# Fitting a nanobody to a hydrophobic patch with a charged rim

This site on a HAMP domain-containing protein from Methanospirillum posed a problem of mixed chemistry. Exposed phenylalanine and leucine side chains lay among glutamates, lysine and arginines, across helices and their neighbouring loops. A binder had to cover the greasy surface without burying charges that lacked a partner.

Target sequence: MNQEGDVNRLLGEVNSLAAHISEGRLFERLDISVYEGLDREIREEINALINAALLPYQFMAEKIRVISTGEIPDRIEEEFSGAFEDTRNNLNQCIDAINLLVSDGLLLTKAMEDGRLDIRTDAGRHQASSVQSSRALIVLLMR

Starting nanobody: QVQLQESGGGLVQAGGSLRLSCAASGNTSRIKIMGWYRQAPGKEREFVAAISTGGDTLYADSVKGRFTISRDNAKNTVYLQMNSLKPEDTAVYYCASLNSGYWGQGTQVTVSS

In silico complex, binder last:
Amino acid sequence: MNQEGDVNRLLGEVNSLAAHISEGRLFERLDISVYEGLDREIREEINALINAALLPYQFMAEKIRVISTGEIPDRIEEEFSGAFEDTRNNLNQCIDAINLLVSDGLLLTKAMEDGRLDIRTDAGRHQASSVQSSRALIVLLMR
Amino acid sequence: QVQLQESGGGLVQAGGSLRLSCAASGNTSRIKIMGWYRQAPGKEREFVAAISTGGDTLYADSVKGRFTISRDNAKNTVYLQMNSLKPEDTAVYYCASLNSGYWGQGTQVTVSS
């Protein structure tokens, strides 16, 4: 195949892949298995570019999916750069906040079971900060 | 500069298990995210699983709960434990260093009914 034919084949493959990615098929890549030499190298480098752009998003989206099932995922351990690092840090902070709220709720539940919060004997007295924290955690845990 | 060598493919009956391995050699300093794709005859190449150096994993929906990806960073080796295999899992499985663009030659997995 001459050089113009090789470039046209690559363009067709890239256009098809771009269309699939725009439809949300984010894991598809160029096929390298039937190519050698420069034709293979170019496709490998294009795939690396796509991975650099999409894989950080995919790892983060998986953590969000786990949260949506009611589970608390582990933090993201892989380091990123630039805007991806900012997003990783924000997501890890969300995971930390969820873990802290669950831990505080368990501690408060144990304190209530042990009689450490005696609201009944203090009719007319208000423990607003303690009650507000309990209510916030109970609402979060009920979700 | 980096070579990826798959192993562990073969013929197995439906419901069976296989464990694929992929060893990286050469200048592996840039390898961070490794994973597996597969391609059955007449079908598009399909993502299977990926794992980061930190141990974060991704799976295609079609293999969740049946396949487990793991890695040994000291050996630069990634593993794919495939359980509860189905005939539709039949494909050539390709190991890849997804972030750096290196791909293996593939290993055939055939699941008979």

All structures and binding outcomes described here were computed, not measured. Each variant was built on the current lead, initially the starting nanobody, and compared with it. Residues are numbered sequentially along each chain, not by an antibody scheme.

## 1. Leu58Asn

Leu58Asn seemed to hurt predicted binding badly. The binder's Leu58, in CDR2, had rested against target Phe27, Gln58, Phe59 and Glu62, whereas the variant could not be placed reliably. In this arrangement, the two aromatic rings may have needed a nonpolar neighbour. The swap was dropped.

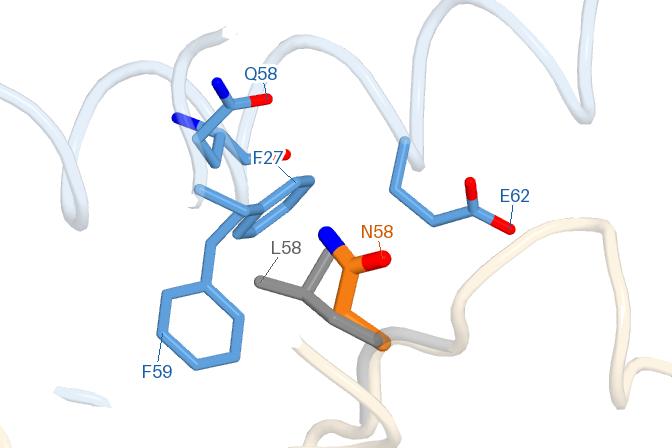
Leu58Asn overlaid on the earlier pose, with the old side chain gray, the new one orange, and target Phe27, Gln58, Phe59 and Glu62 blue. Each close-up shows one of several predicted models, with close polar atoms joined by dashes; the text follows the consensus of the predictions, so the two can differ.

## 2. Ser52Thr, Thr53Ser, Asp56Thr

Ser52Thr, Thr53Ser and Asp56Thr together probably impaired binding severely, as modelled, and were set aside. In CDR2, Ser52 had touched target Phe59 and Glu78, and the backbone of Thr53 had hydrogen-bonded to Glu78. Binder Asp56 had lain against target Phe59 and Ile76, formed a salt bridge with Lys63 and bonded to the Glu77 backbone. No dependable complex emerged. Losing the carboxylate was a plausible cause, though it was not tested alone.

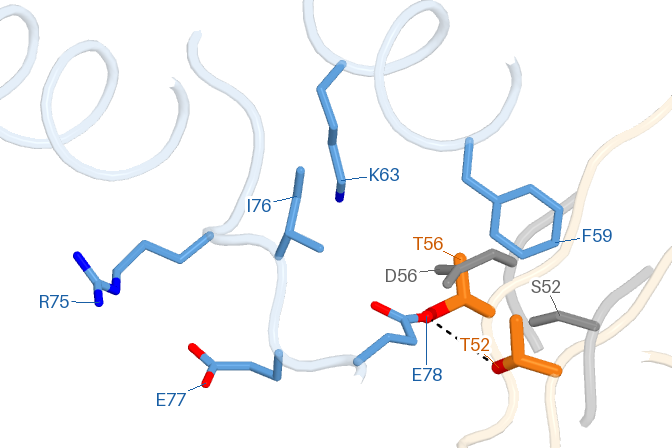
Asp56Thr and Ser52Thr beside target Phe59, Lys63, Ile76, Glu77 and Glu78.

## 3. Asp56Tyr, Thr57Val, Ser100Gly

One would have expected the variant with Asp56Tyr, Thr57Val and Ser100Gly to bind far more weakly than the current lead. Binder Thr57 had only grazed target Phe59 and Glu62, as Ser100 in CDR3 had grazed Ala48. The variant found no settled position and was discarded. Suspicion again fell on the well-connected Asp56, here exchanged for a bulky neutral ring.

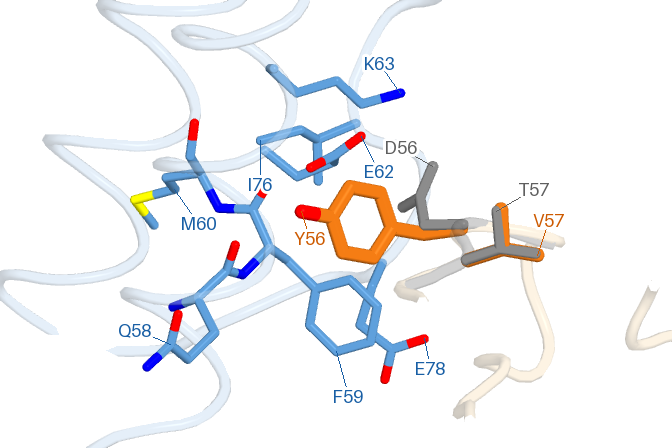
Asp56Tyr and Thr57Val overlaid on the earlier pose, near target Phe59, Glu62, Lys63 and Ile76.

## 4. Ser52Thr, Thr53Ser, Leu98Asn

Applied to the current lead, Ser52Thr, Thr53Ser and Leu98Asn favored predicted binding, and all three were carried forward. Binder Thr52 still met target Phe59 and Glu78, while Ser53 lost the backbone bond to Glu78. In CDR3, Asn98 gave up a backbone bond to target Asn51 but kept Leu55 and reached Pro56.

The whole nanobody shifted. Its Lys32 gained a salt bridge to target Glu78 and a bond to the Glu79 backbone, and its Gln1 bonded to Glu45. Binder Glu44 escaped the like charge of target Glu28, although binder Ile33 left Leu55 and Tyr37 lost its bond to the Phe27 backbone. The gain may have come from this reseating, and no single swap could be credited.

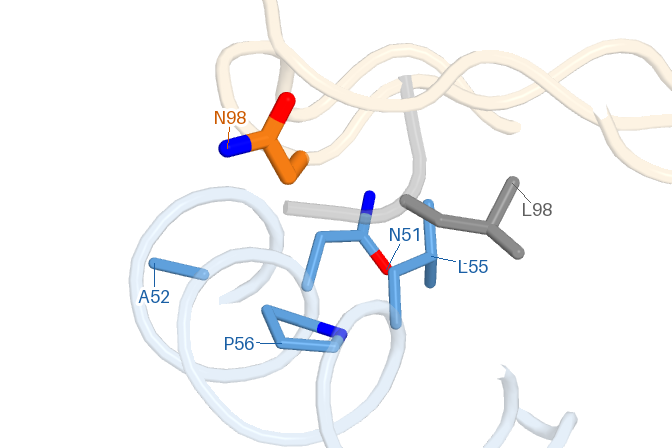
Leu98Asn with the old binder overlaid on the new pose, beside target Asn51, Ala52, Leu55 and Pro56.

## 5. Ser100Asp

Ser100Asp was expected to weaken binding and was not kept. In the current lead, the backbone of binder Ser100 bonded to target Asn51, but Asp100 merely brushed Ala48. Among other changes, binder Tyr37 lost a bond to target Gln58 and binder Glu44 approached Glu28 again, although Asp56 regained its salt bridge to target Lys63. Extra negative charge may have been unwelcome beside a target helix bearing glutamates.

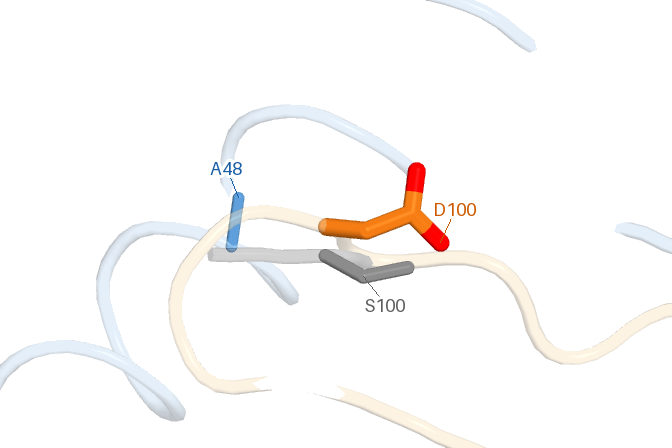
Ser100Asp beside target Ala48.

## 6. Ala50Ile, Ser53Lys, Asn98Ser

With Ala50Ile, Ser53Lys and Asn98Ser made, the nanobody was predicted to bind much worse. Its Ala50 and Ser53 had lightly touched target Phe59 and Glu78, respectively, and Asn98 had covered Leu55 and Pro56. Lysine near a glutamate looked attractive on paper, but no trustworthy complex formed. Crowding at position 50 or reduced contact at 98 could have contributed, and the current lead stayed.

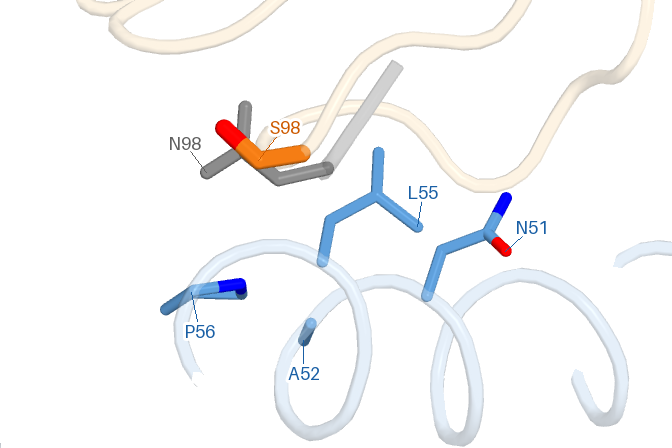
Asn98Ser beside target Asn51, Ala52, Leu55 and Pro56.

## 7. Ser53Thr, Thr57Ser, Tyr59Trp

Ser53Thr, Thr57Ser and Tyr59Trp seemed to hurt modelled binding and were dropped. Binder position 53 still skimmed target Glu78, position 57 lost a faint touch on Lys63, and Trp59 brushed Glu62 as well as Arg65. The distant bond from binder Gln1 to target Glu45 disappeared. These small changes did not clearly explain the decline.

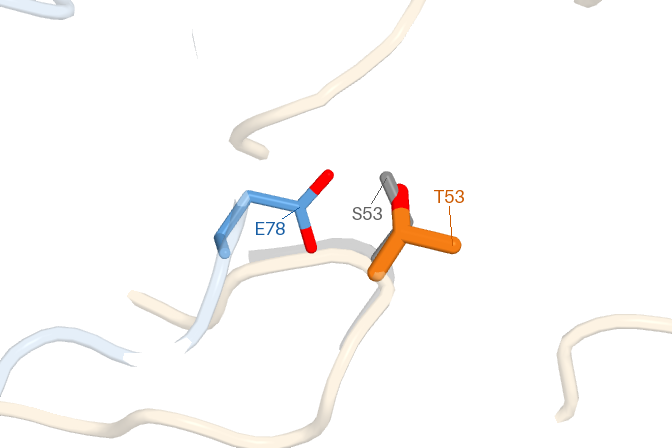
Ser53Thr beside target Glu78.

## 8. Ser53Asp, Gly54Gln, Ser100Asp

Ser53Asp, Gly54Gln and Ser100Asp probably impaired binding greatly, according to the prediction, and were rejected. The backbones of binder Gly54 and Ser100 had bonded to target Glu78 and Asn51, respectively, but the variant's placement was uncertain. Asp53 may have repelled the adjacent Glu78, and glutamine may have strained a turn suited to glycine. Ser100Asp had already been unfavorable alone.

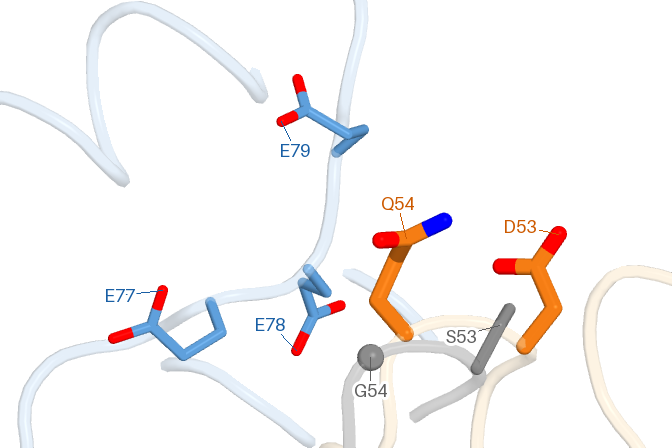
Gly54Gln and Ser53Asp beside target Glu77, Glu78 and Glu79.

## 9. Ile33Phe, Gly54Asp, Gly101Phe

One would have expected Ile33Phe, Gly54Asp and Gly101Phe to give much weaker binding than the current lead. In CDR1, Ile33 had nestled against target Pro56, Phe59 and Phe80, while binder Gly101 skirted target Glu44, Asn47, Ala48 and Asn51. No convincing arrangement was found, and the swaps were discarded. The rings may have been too large, and Asp54 put an acid where glycine had bonded to target Glu78.

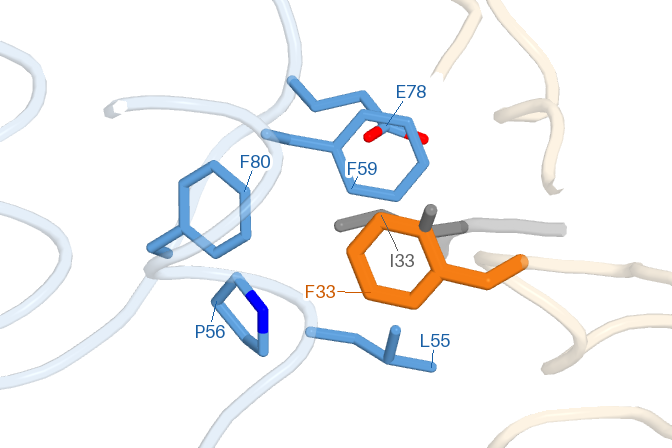
Ile33Phe among target Leu55, Pro56, Phe59, Glu78 and Phe80.

## 10. Ser97Asp

Applied to the current lead, Ser97Asp strongly disfavored computed binding and was not retained. Binder Ser97 had made only glancing contact with target Asn51 and Leu55, and Asp97 held no lasting contact. Elsewhere, binder Gln1 lost its bond to target Glu45, Lys32 its salt bridge to Glu78, and Ile33 its contact with Phe59. A poorly solvated charge at the base of CDR3 may have disturbed the neighbouring loops.

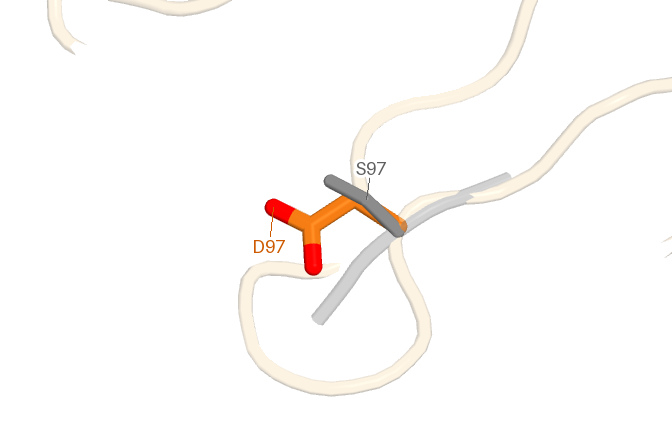
Ser97Asp with the old binder overlaid on the new pose and no target residue near enough to draw.

## 11. Leu58Asn

Leu58Asn was expected to improve binding greatly, and this variant became the current lead. Binder Leu58 had by now been lying against target Phe59, Glu62 and Lys63, no longer against Phe27. Asn58 kept those contacts and added hydrogen bonds to Lys63 and the Phe59 backbone. The backbone of binder Thr57 also bonded to Lys63, although binder Asp56 came near the like charge of Glu78 and binder Glu44 left Arg25.

The same swap had fared very poorly in variant 1. The shift in variant 4 had apparently moved position 58 to where an amide could find polar partners.

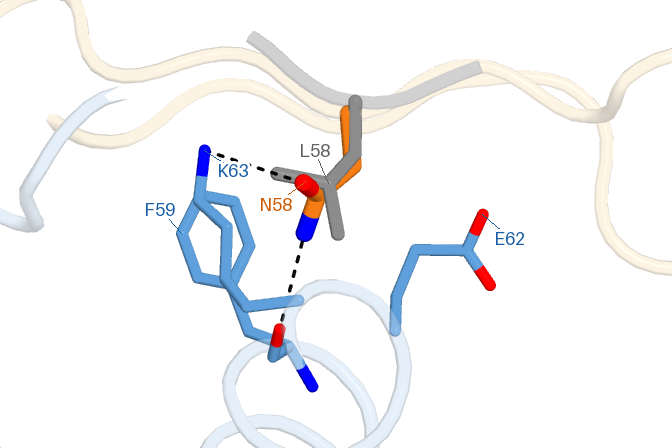
Leu58Asn beside target Phe59, Glu62 and Lys63.

## 12. Ile51Val, Ser53Leu, Asn98Val

With Ile51Val, Ser53Leu and Asn98Val made, the nanobody was predicted to bind far worse. Its Ile51 and Ser53 had just reached target Phe59 and Glu78, respectively, and Asn98 had leaned on Leu55. The variant could not be positioned with confidence and was dropped. A greasy leucine beside the acidic loop or a branched valine in CDR3 might have fitted badly, but their effects could not be separated.

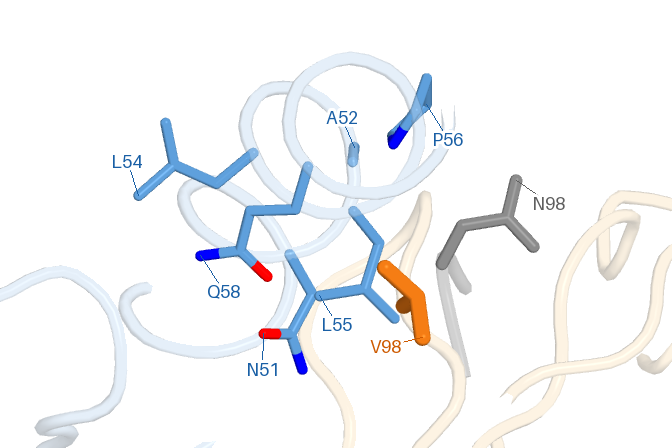
Asn98Val overlaid on the earlier pose, near target Asn51, Leu55, Pro56 and Gln58.

## 13. Ser100Gly

Ser100Gly seemed not to matter for predicted binding, so serine stayed. Binder Gly100 lost the backbone bond to target Asn51 and only brushed Ala48, while binder Asn98 regained Pro56. That bond therefore looked dispensable, which suggested that the aspartate itself had been the trouble in variant 5.

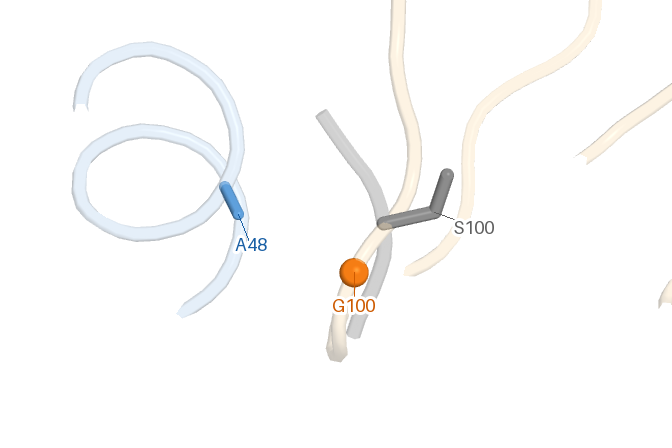
Ser100Gly beside target Ala48.

## 14. Tyr59Ile

Tyr59Ile probably made no difference to modelled binding, and tyrosine was retained. Both binder side chains made only marginal contact with target Glu62 and Arg65, so the ring appeared to contribute little at this edge of the interface.

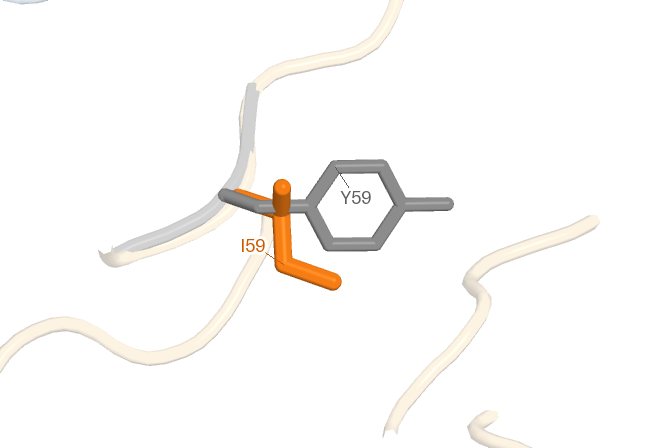
Tyr59Ile, with no target residue near enough to draw.

## 15. Asn58Ser

One would have expected the Asn58Ser variant to bind more weakly than the current lead. Binder Ser58 still touched target Phe59 but lost the bonds to its backbone and to Lys63, along with the packing against Glu62 and Lys63. New contacts from binder Glu44 to target Arg25, and from the Tyr59 backbone to target Arg65, apparently did not compensate. Serine was presumably too short to replace the amide, and asparagine stayed.

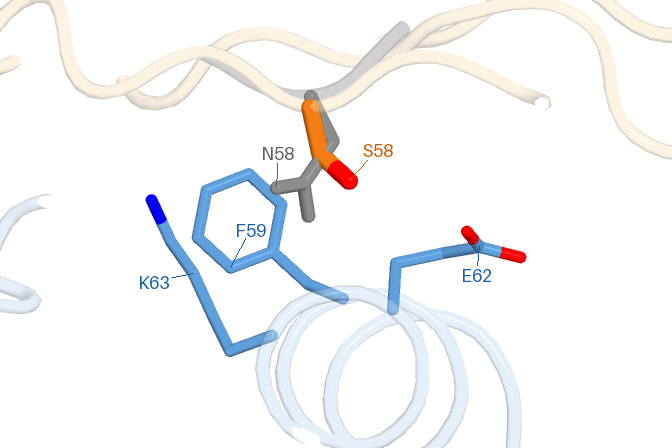
Asn58Ser beside target Phe59, Glu62 and Lys63.

## The resulting design and what the target favored

Variant 11 was the best overall, carrying Ser52Thr, Thr53Ser, Leu58Asn and Leu98Asn. It was predicted to bind far better than the starting nanobody, with a confidently modelled interface.

Final sequence: QVQLQESGGGLVQAGGSLRLSCAASGNTSRIKIMGWYRQAPGKEREFVAAITSGGDTNYADSVKGRFTISRDNAKNTVYLQMNSLKPEDTAVYYCASNNSGYWGQGTQVTVSS

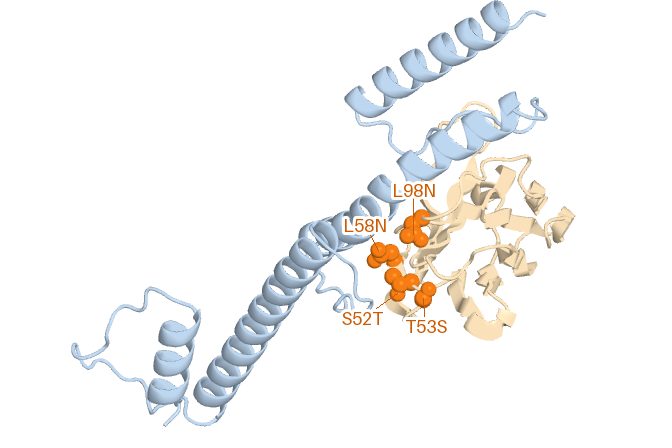
The final complex, with the target pale blue, the binder pale orange and the side chains that differ from the start as orange spheres.

The predictions favored a binder that surrounded target Phe59 with modestly sized side chains: Ile33, Ala50, Thr52, Asp56 and Asn58. Framework Tyr37, Arg45 and Phe47 covered target Phe27, and binder Asn98 lay on Leu55. Around the rim, binder Lys32, Asp61 and Lys64 paired with the opposite charges of target Glu78, Arg65 and Glu71, while binder Gly54 and Asp56 hydrogen-bonded to the acidic loop.

The clearest preference was for an amide at binder position 58, provided the pose let it reach target Lys63 and the Phe59 backbone. Binder position 59 tolerated isoleucine, and position 100 tolerated glycine. The predictions argued against aspartate at 97 or 100. Less certainly, because those swaps came in groups, they also argued against replacing Asp56 or adding bulk at 33, 50, 53, 54 or 101. Overall, they favored compact side chains over the hydrophobic patch, with polar groups placed where a partner lay within reach.